# Side-chain swaps in a minibinder for FliJ

The target is the bacterial flagellar protein FliJ.

Target sequence: MKRFRFRLEKVLDARSIAEREAQIKLGEAQQILIALEAKRDKIIEELDFLSEQQREILSNGVTAGKAMQHHRWQRELTKQLREQNDKCREAEIQVAKRRTELLQASRERQVLDRLKVKRQAEHEKLNQKEQQAILDEIGGRCRPSGSRQPDSP

Starting binder: DLRRAVRRLRRLLRLIERAQAKNPRAAFAVFRRFNRFADKVFPELDFESAGGGNGAALNRLLRAALRQYFRAFRIFRRLLRRARR

Co-folded model of the target and the binder:
Amino acid sequence: MKRFRFRLEKVLDARSIAEREAQIKLGEAQQILIALEAKRDKIIEELDFLSEQQREILSNGVTAGKAMQHHRWQRELTKQLREQNDKCREAEIQVAKRRTELLQASRERQVLDRLKVKRQAEHEKLNQKEQQAILDEIGGRCRPSGSRQPDSP
Amino acid sequence: DLRRAVRRLRRLLRLIERAQAKNPRAAFAVFRRFNRFADKVFPELDFESAGGGNGAALNRLLRAALRQYFRAFRIFRRLLRRARR
Repeated sequence: MKRFRFRLEKVLDARSIAEREAQIKLGEAQQILIALEAKRDKIIEELDFLSEQQREILSNGVTAGKAMQHHRWQRELTKQLREQNDKCREAEIQVAKRRTELLQASRERQVLDRLKVKRQAEHEKLNQKEQQAILDEIGGRCRPSGSRQPDSP
Repeated sequence: DLRRAVRRLRRLLRLIERAQAKNPRAAFAVFRRFNRFADKVFPELDFESAGGGNGAALNRLLRAALRQYFRAFRIFRRLLRRARR
């Protein structure tokens, strides 16, 4: 029985490495996005806290100074939120780019993987055909009468 | 003129209220305009308070500006919560 050897094995290996590298880059982009989203959520929580302080400010002898202080804090958080949303949007674009690259690398590896499976199946059929021919030659000497004539070609 | 400035804040609040149901992105944009104008209104109110002017009239303007400001901020925060869902 001959051992199977896939002639494009080095190309398949290279495509498997490229697919792995694309997976790693996607994971790195996803971690960046997750960290940016967590920072955005914290800014929103601070804005929620400012909203809860609203009643206290209106009921405790309102001054223009207290109003300015609340407005400056809200203004700063709103600016930070806008900037953080922009960072999240840019990171989402990078995640989408890395997903497309991974999909392409995976498709290229799968083409060769399917070819290898096809060649393995063809190799196994050839081995089975050789084994059956050997068994037919042995068994044909033991079978009841019947002339056996070789085919022309 | 502070009186005119407080009326402008009210006008911007009305624009926010109209936009919030139909076009949240437009409401966020008007809220940014509201904030930029409020940057000028509250320091002016503070300066006039220190100057010892008509306390009752000035206090009425401060309360009006704050009511408009906190209503605008409530709408903004509600829109932020809806956007996260």

All structures and binding outcomes here are computed predictions, not assay results.

## Round 1: p.Arg36Asn

Binder Arg36, on helix 2, only grazes target Arg75. With asparagine there, predicted affinity is essentially unchanged, so the starting design remains the template. Asn36 hydrogen-bonds to Arg75, and binder Arg81 gains a salt bridge to target Asp48, with no evident benefit.

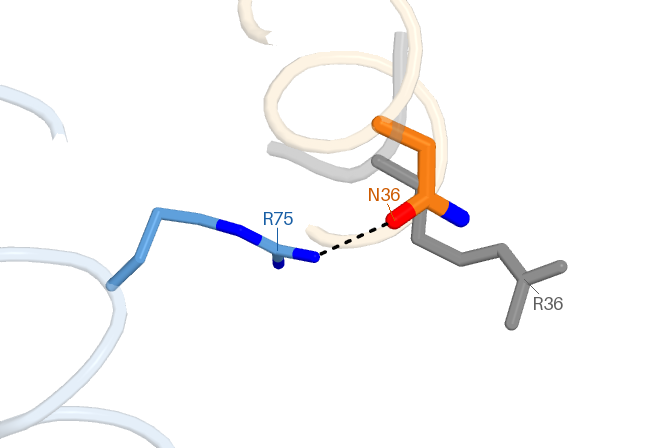
p.Arg36Asn beside target Arg75, with the old side chain gray, the new one orange and target residues blue. Dashes in these pictures mark polar contacts in a single prediction; the discussion ignores those that don't recur across predictions.

## Round 2: p.Ser49Pro

Binder Ser49, on helix 2, lightly brushes target Ala64. Proline is expected to reduce affinity sharply and is discarded. The model cannot place this variant with confidence, perhaps because proline, rigid and lacking a backbone NH, distorts the helix.

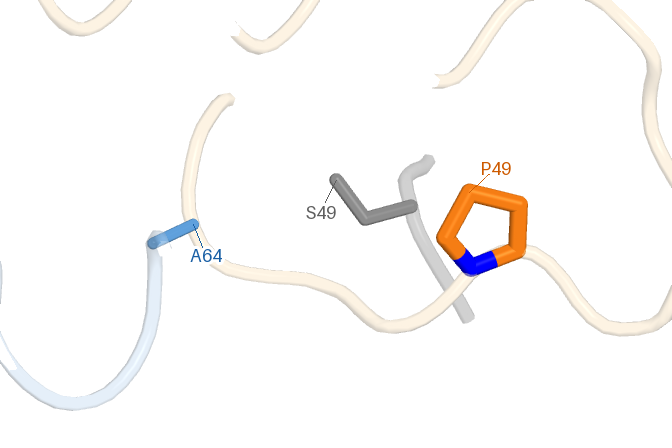
p.Ser49Pro near target Ala64.

## Round 3: p.Ser49Glu

The same serine, with its faint contact to target Ala64, becomes glutamate. This variant outperforms in silico and becomes the template. Glu49 packs against target Thr63 and Ala64 and hydrogen-bonds to the Ala64 backbone, so its longer reach probably helps. The salt bridge from binder Arg81 to target Asp48 also reappears.

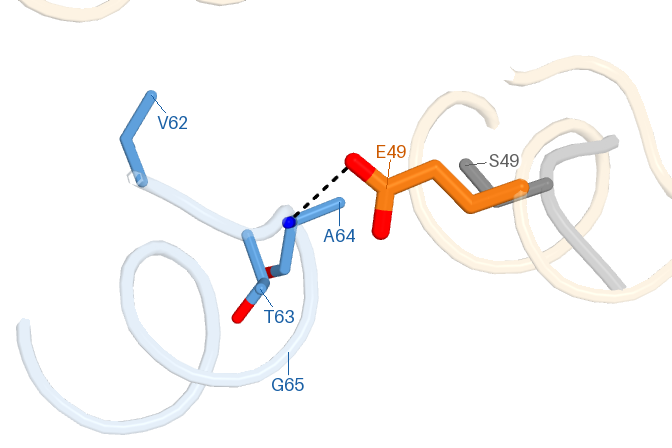
p.Ser49Glu with target Val62, Thr63, Ala64 and Gly65.

## Round 4: p.Phe42Tyr + p.Arg63Asp

Binder Phe42, on helix 2, lies against target Ala67, Met68 and His71, while Arg63, on helix 3, touches target Val62. Predicted affinity is far lower, and both swaps are dropped. The binder docks differently, with Tyr42 on target Leu8 and Val11 and Asp63 lacking a steady partner. Either swap could be responsible.

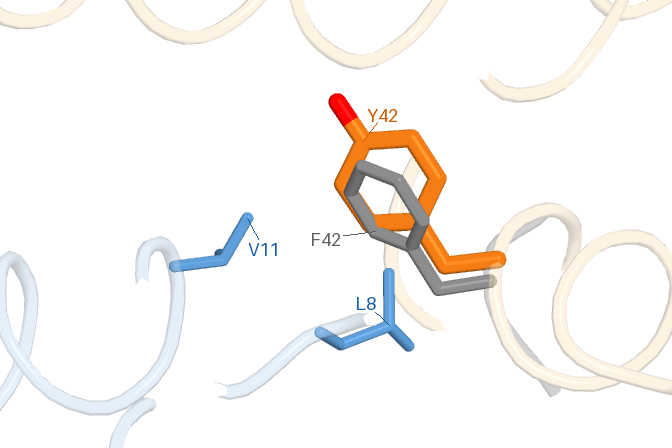
p.Phe42Tyr by target Leu8 and Val11, with the old binder overlaid on the new pose.

## Round 5: p.Leu80Val

Binder Leu80, late in helix 3, contacts target Leu81. Valine brings a predicted gain and joins the template. It keeps that contact and adds target Ile44, while binder Phe76 settles against target Leu47. The shorter, branched side chain may fit this hydrophobic patch more closely.

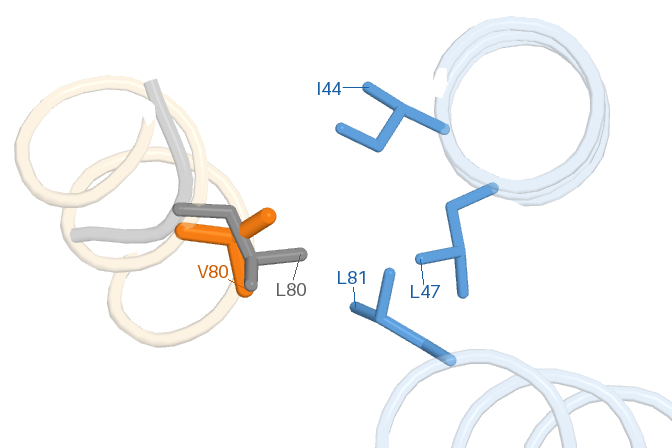
p.Leu80Val among target Ile44, Leu47 and Leu81.

## Round 6: p.Phe70His

Binder Phe70, on helix 3, covers target Gln54, Ile57, Leu58 and His70. The histidine variant is much less likely to bind, by the model, and is set aside. The new ring hydrogen-bonds to Gln54 and retains Leu58, but the pose shifts and binder Asn35 and Ala38 lose target His71. A smaller, polar ring probably suits this partly hydrophobic surface poorly.

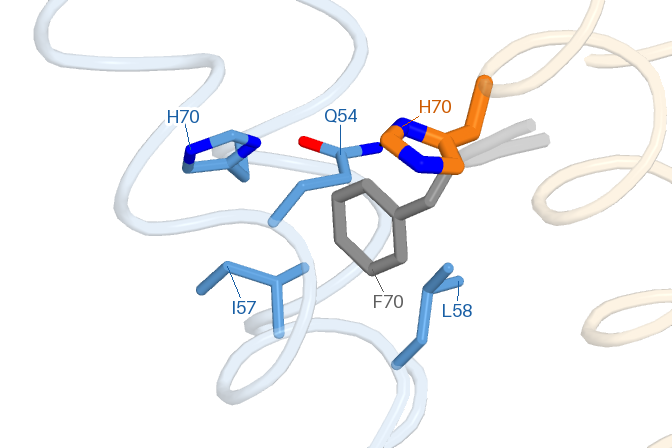
p.Phe70His with target Gln54, Ile57, Leu58 and His70.

## Round 7: p.Asn35Glu + p.Arg84Leu

Binder Asn35, on helix 2, touches target His71 and Arg75 and hydrogen-bonds to Gln74. Binder Arg84, ending helix 3, forms a salt bridge with target Asp41 and contacts Ile44. The pair underperforms badly in silico and is not kept. Glu35 engages target Thr78 and Arg82 instead, and Leu84 meets target Arg40. Contacts lost around His71 may explain the drop, though neither swap is isolated.

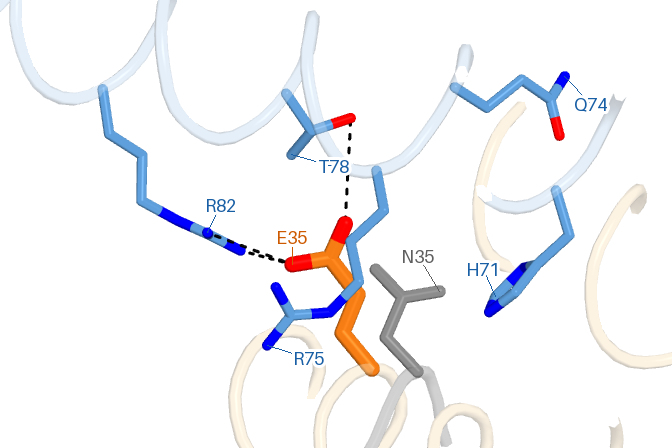
p.Asn35Glu with target His71, Gln74, Arg75, Thr78 and Arg82.

## Round 8: p.Arg36Gln

Binder Arg36, still only skimming target Arg75, becomes glutamine. Predicted affinity holds about level, and the template stays. Gln36 finds no lasting partner, which, together with round 1, suggests that this position contributes little.

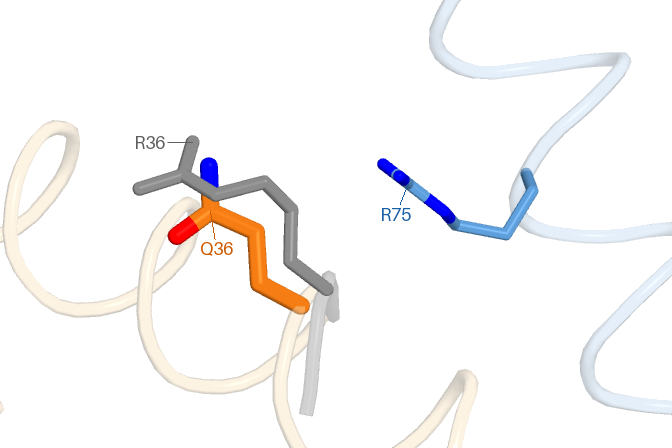
p.Arg36Gln near target Arg75.

## Round 9: p.Arg63Gln

In the template, binder Arg63 hydrogen-bonds to the backbone of target Leu58 and rests on Val62. Glutamine is expected to reduce affinity and is left out. It makes no stable contact, and binder Leu66 loses Leu58. Like aspartate earlier, it may lack the reach to hold this helix end and loop.

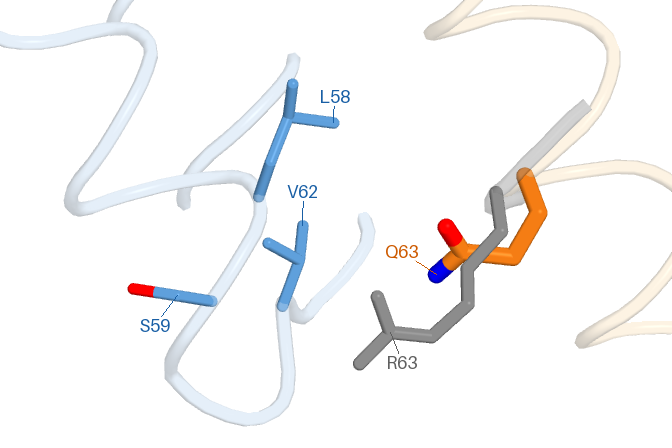
p.Arg63Gln with target Leu58, Ser59 and Val62.

## Round 10: p.Phe73Tyr + p.Arg77Ser

On helix 3, binder Phe73 sits among target Leu47, Leu50, Ser51, His70 and Gln74, while Arg77 makes a salt bridge to target Asp48 and a hydrogen bond to Ser51. The result is a large predicted loss, leaving the template unchanged. Tyr73 keeps its neighbors and hydrogen-bonds to the Leu47 backbone, while Ser77 only hydrogen-bonds to Asp48. A buried hydroxyl or reduced packing at 77 could be costly, but the two cannot be separated.

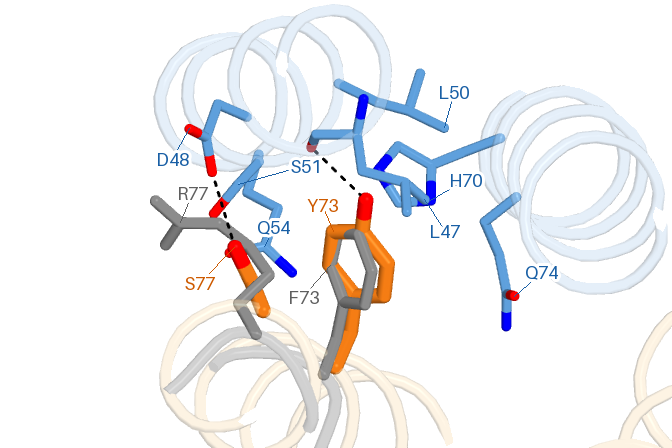
p.Phe73Tyr + p.Arg77Ser with target Leu47, Asp48, Leu50, Ser51, Gln54, His70 and Gln74.

## Round 11: p.Ala38Leu + p.Leu66Phe

Binder Ala38, on helix 2, abuts target His71, and Leu66, on helix 3, contacts target Ile57, Leu58 and Ala67. Predicted affinity is much lower, and neither swap is retained. No reliable pose emerges. Both swaps add bulk, so crowding at either site is plausible.

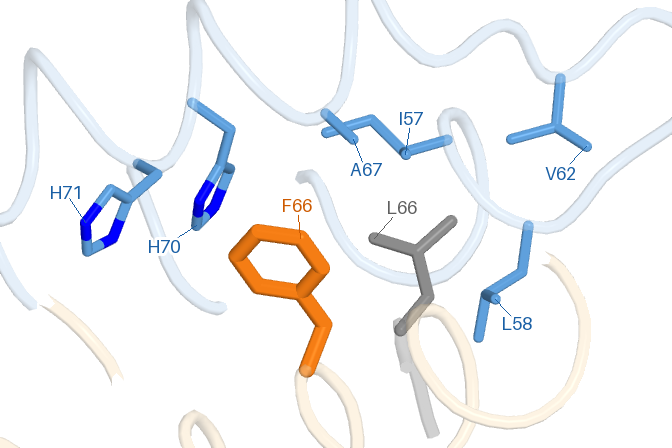
p.Leu66Phe overlaid on the earlier pose, with target Ile57, Leu58, Val62, Ala67, His70 and His71.

## Round 12: p.Arg84Val

Binder Arg84 pairs with target Asp41 and leans on Ile44. The valine variant performs about equally in silico, so the template keeps arginine. Val84 packs against target Arg40 and Ile44. The salt bridge appears dispensable, which points suspicion for round 7 toward Glu35, although that round used leucine at 84.

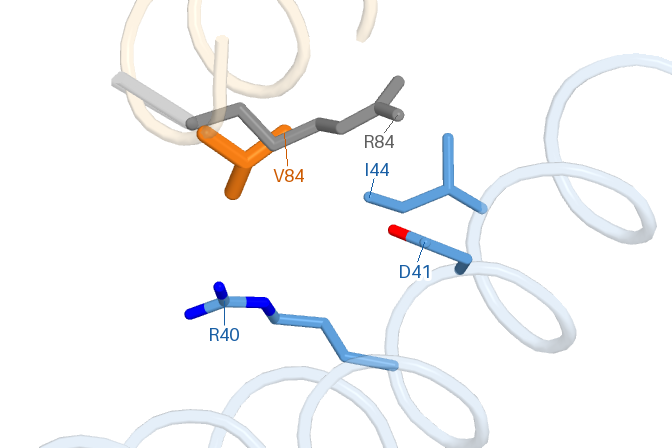
p.Arg84Val with target Arg40, Asp41 and Ile44.

## Round 13: p.Asp39Ser + p.Phe73Leu

Binder Asp39, on helix 2, hydrogen-bonds to target His71 and forms a salt bridge with Arg75. Binder Phe73 occupies the site lined by target Leu47, Leu50, Ser51, His70 and Gln74. Together the swaps are expected to reduce affinity greatly and are discarded. The docking is uncertain, and either the missing charge or the missing ring could be the cause.

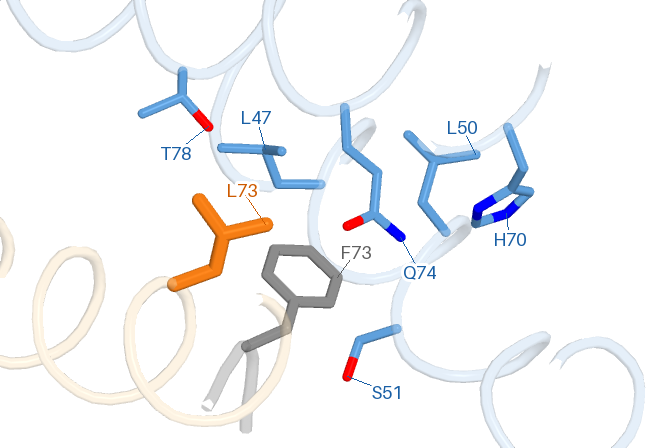
p.Phe73Leu with target Leu47, Leu50, Ser51, His70, Gln74 and Thr78.

## Round 14: p.Phe42Tyr

Binder Phe42, against target Ala67, Met68 and His71, now changes alone. The variant is far less likely to bind, by the model, so phenylalanine stays. No dependable pose is found, suggesting that this snug site cannot accommodate a hydroxyl. This swap could by itself account for round 4.

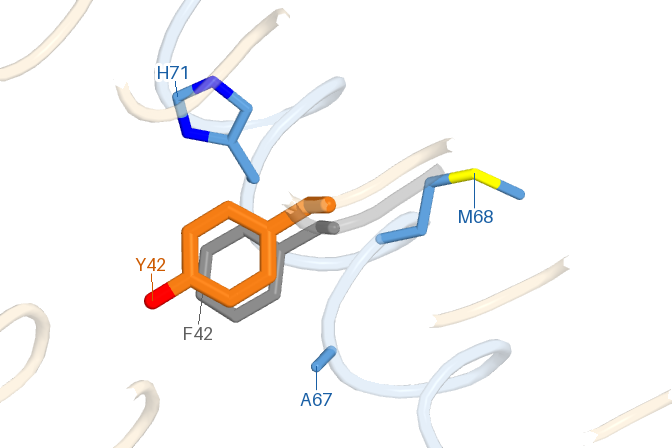
p.Phe42Tyr overlaid on the earlier pose, with target Ala67, Met68 and His71.

## Round 15: p.Phe76Tyr + p.Arg77Leu

On helix 3, binder Phe76 touches target Leu47, and Arg77 bonds to target Asp48 and Ser51. The pair is expected to enhance affinity and enters the template. Tyr76 contacts target Thr78, while Leu77 takes over Leu47. Hydrophobic packing may compensate for the lost salt bridge, as serine at 77 could not, but neither swap can be credited alone.

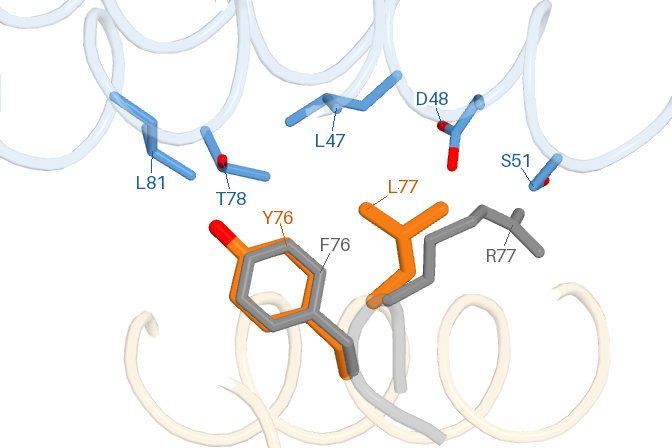
p.Phe76Tyr + p.Arg77Leu with target Leu47, Asp48, Ser51, Thr78 and Leu81.

## Round 16: p.Leu62Asn + p.Phe70His

Binder Leu62, on helix 3, lies along target Val62, Thr63 and Ala64. Binder Phe70 now touches target Ser51, Gln53, Gln54, Ile57 and His70. A steep predicted loss rules the pair out. Asn62 keeps only Ala64, the new histidine moves to target Arg55 and Leu58, and binder Asn35 again loses target His71. The resemblance to round 6 implicates the histidine, leaving the asparagine's share unknown.

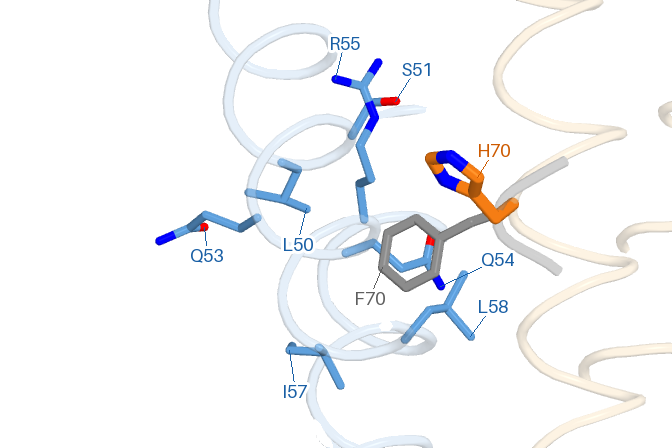
p.Phe70His with target Leu50, Ser51, Gln53, Gln54, Arg55, Ile57 and Leu58.

## Round 17: p.Phe73Leu

Binder Phe73, still among target Leu47, Leu50, Ser51, His70 and Gln74, changes alone. Predicted affinity is about the same, and the template is retained. Leu73 keeps Leu50, Ser51 and Gln74, so an aromatic ring seems optional. That makes p.Asp39Ser the likelier cause of round 13's loss, though the template has since changed.

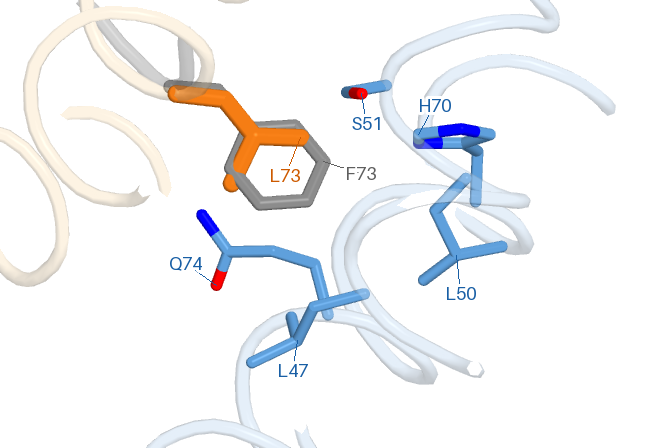
p.Phe73Leu with target Leu47, Leu50, Ser51, His70 and Gln74.

## The resulting design and what FliJ favors

The best design is the round 15 template, carrying p.Ser49Glu + p.Phe76Tyr + p.Arg77Leu + p.Leu80Val. Its predicted affinity is far higher than the starting binder's, and its interface is modelled with confidence.

Final binder: DLRRAVRRLRRLLRLIERAQAKNPRAAFAVFRRFNRFADKVFPELDFEEAGGGNGAALNRLLRAALRQYFRAFRIYLRLVRRARR

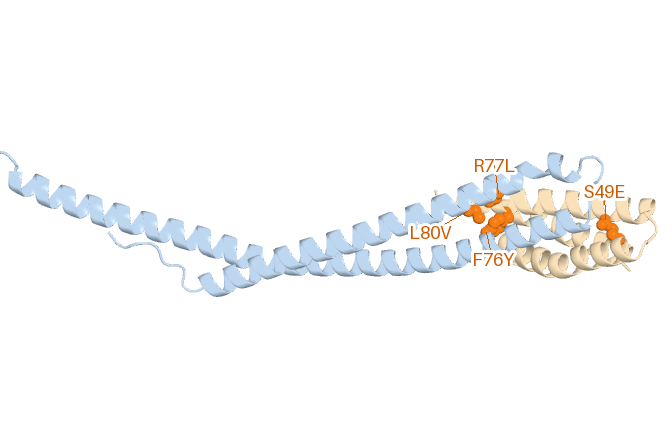
The final complex, with the target pale blue, the binder pale orange and the swapped side chains as orange spheres.

On binder helix 2, the predictions favor phenylalanine at 42 against target Ala67, Met68 and His71, and glutamate at 49 reaching the target's Ala64 backbone. Binder Asn35 and Asp39 appear to anchor target His71, Gln74 and Arg75, though neither was changed alone.

On helix 3, they favor arginine at 63 by the target's loop, phenylalanine at 70 over target Gln54 and Ile57, and phenylalanine or leucine at 73. Binder Val80 and the Tyr76 and Leu77 pair suit the largely hydrophobic surface of target Ile44, Leu47, Thr78 and Leu81. Binder positions 36 and 84 look tolerant.

The predictions argue against proline at binder position 49, tyrosine at 42, histidine at 70 and shorter polar residues at 63, and less firmly against added bulk at 38 and 66 together. A new hydrogen bond or salt bridge alone does not ensure a predicted gain, so the packing around target His71 is worth preserving first.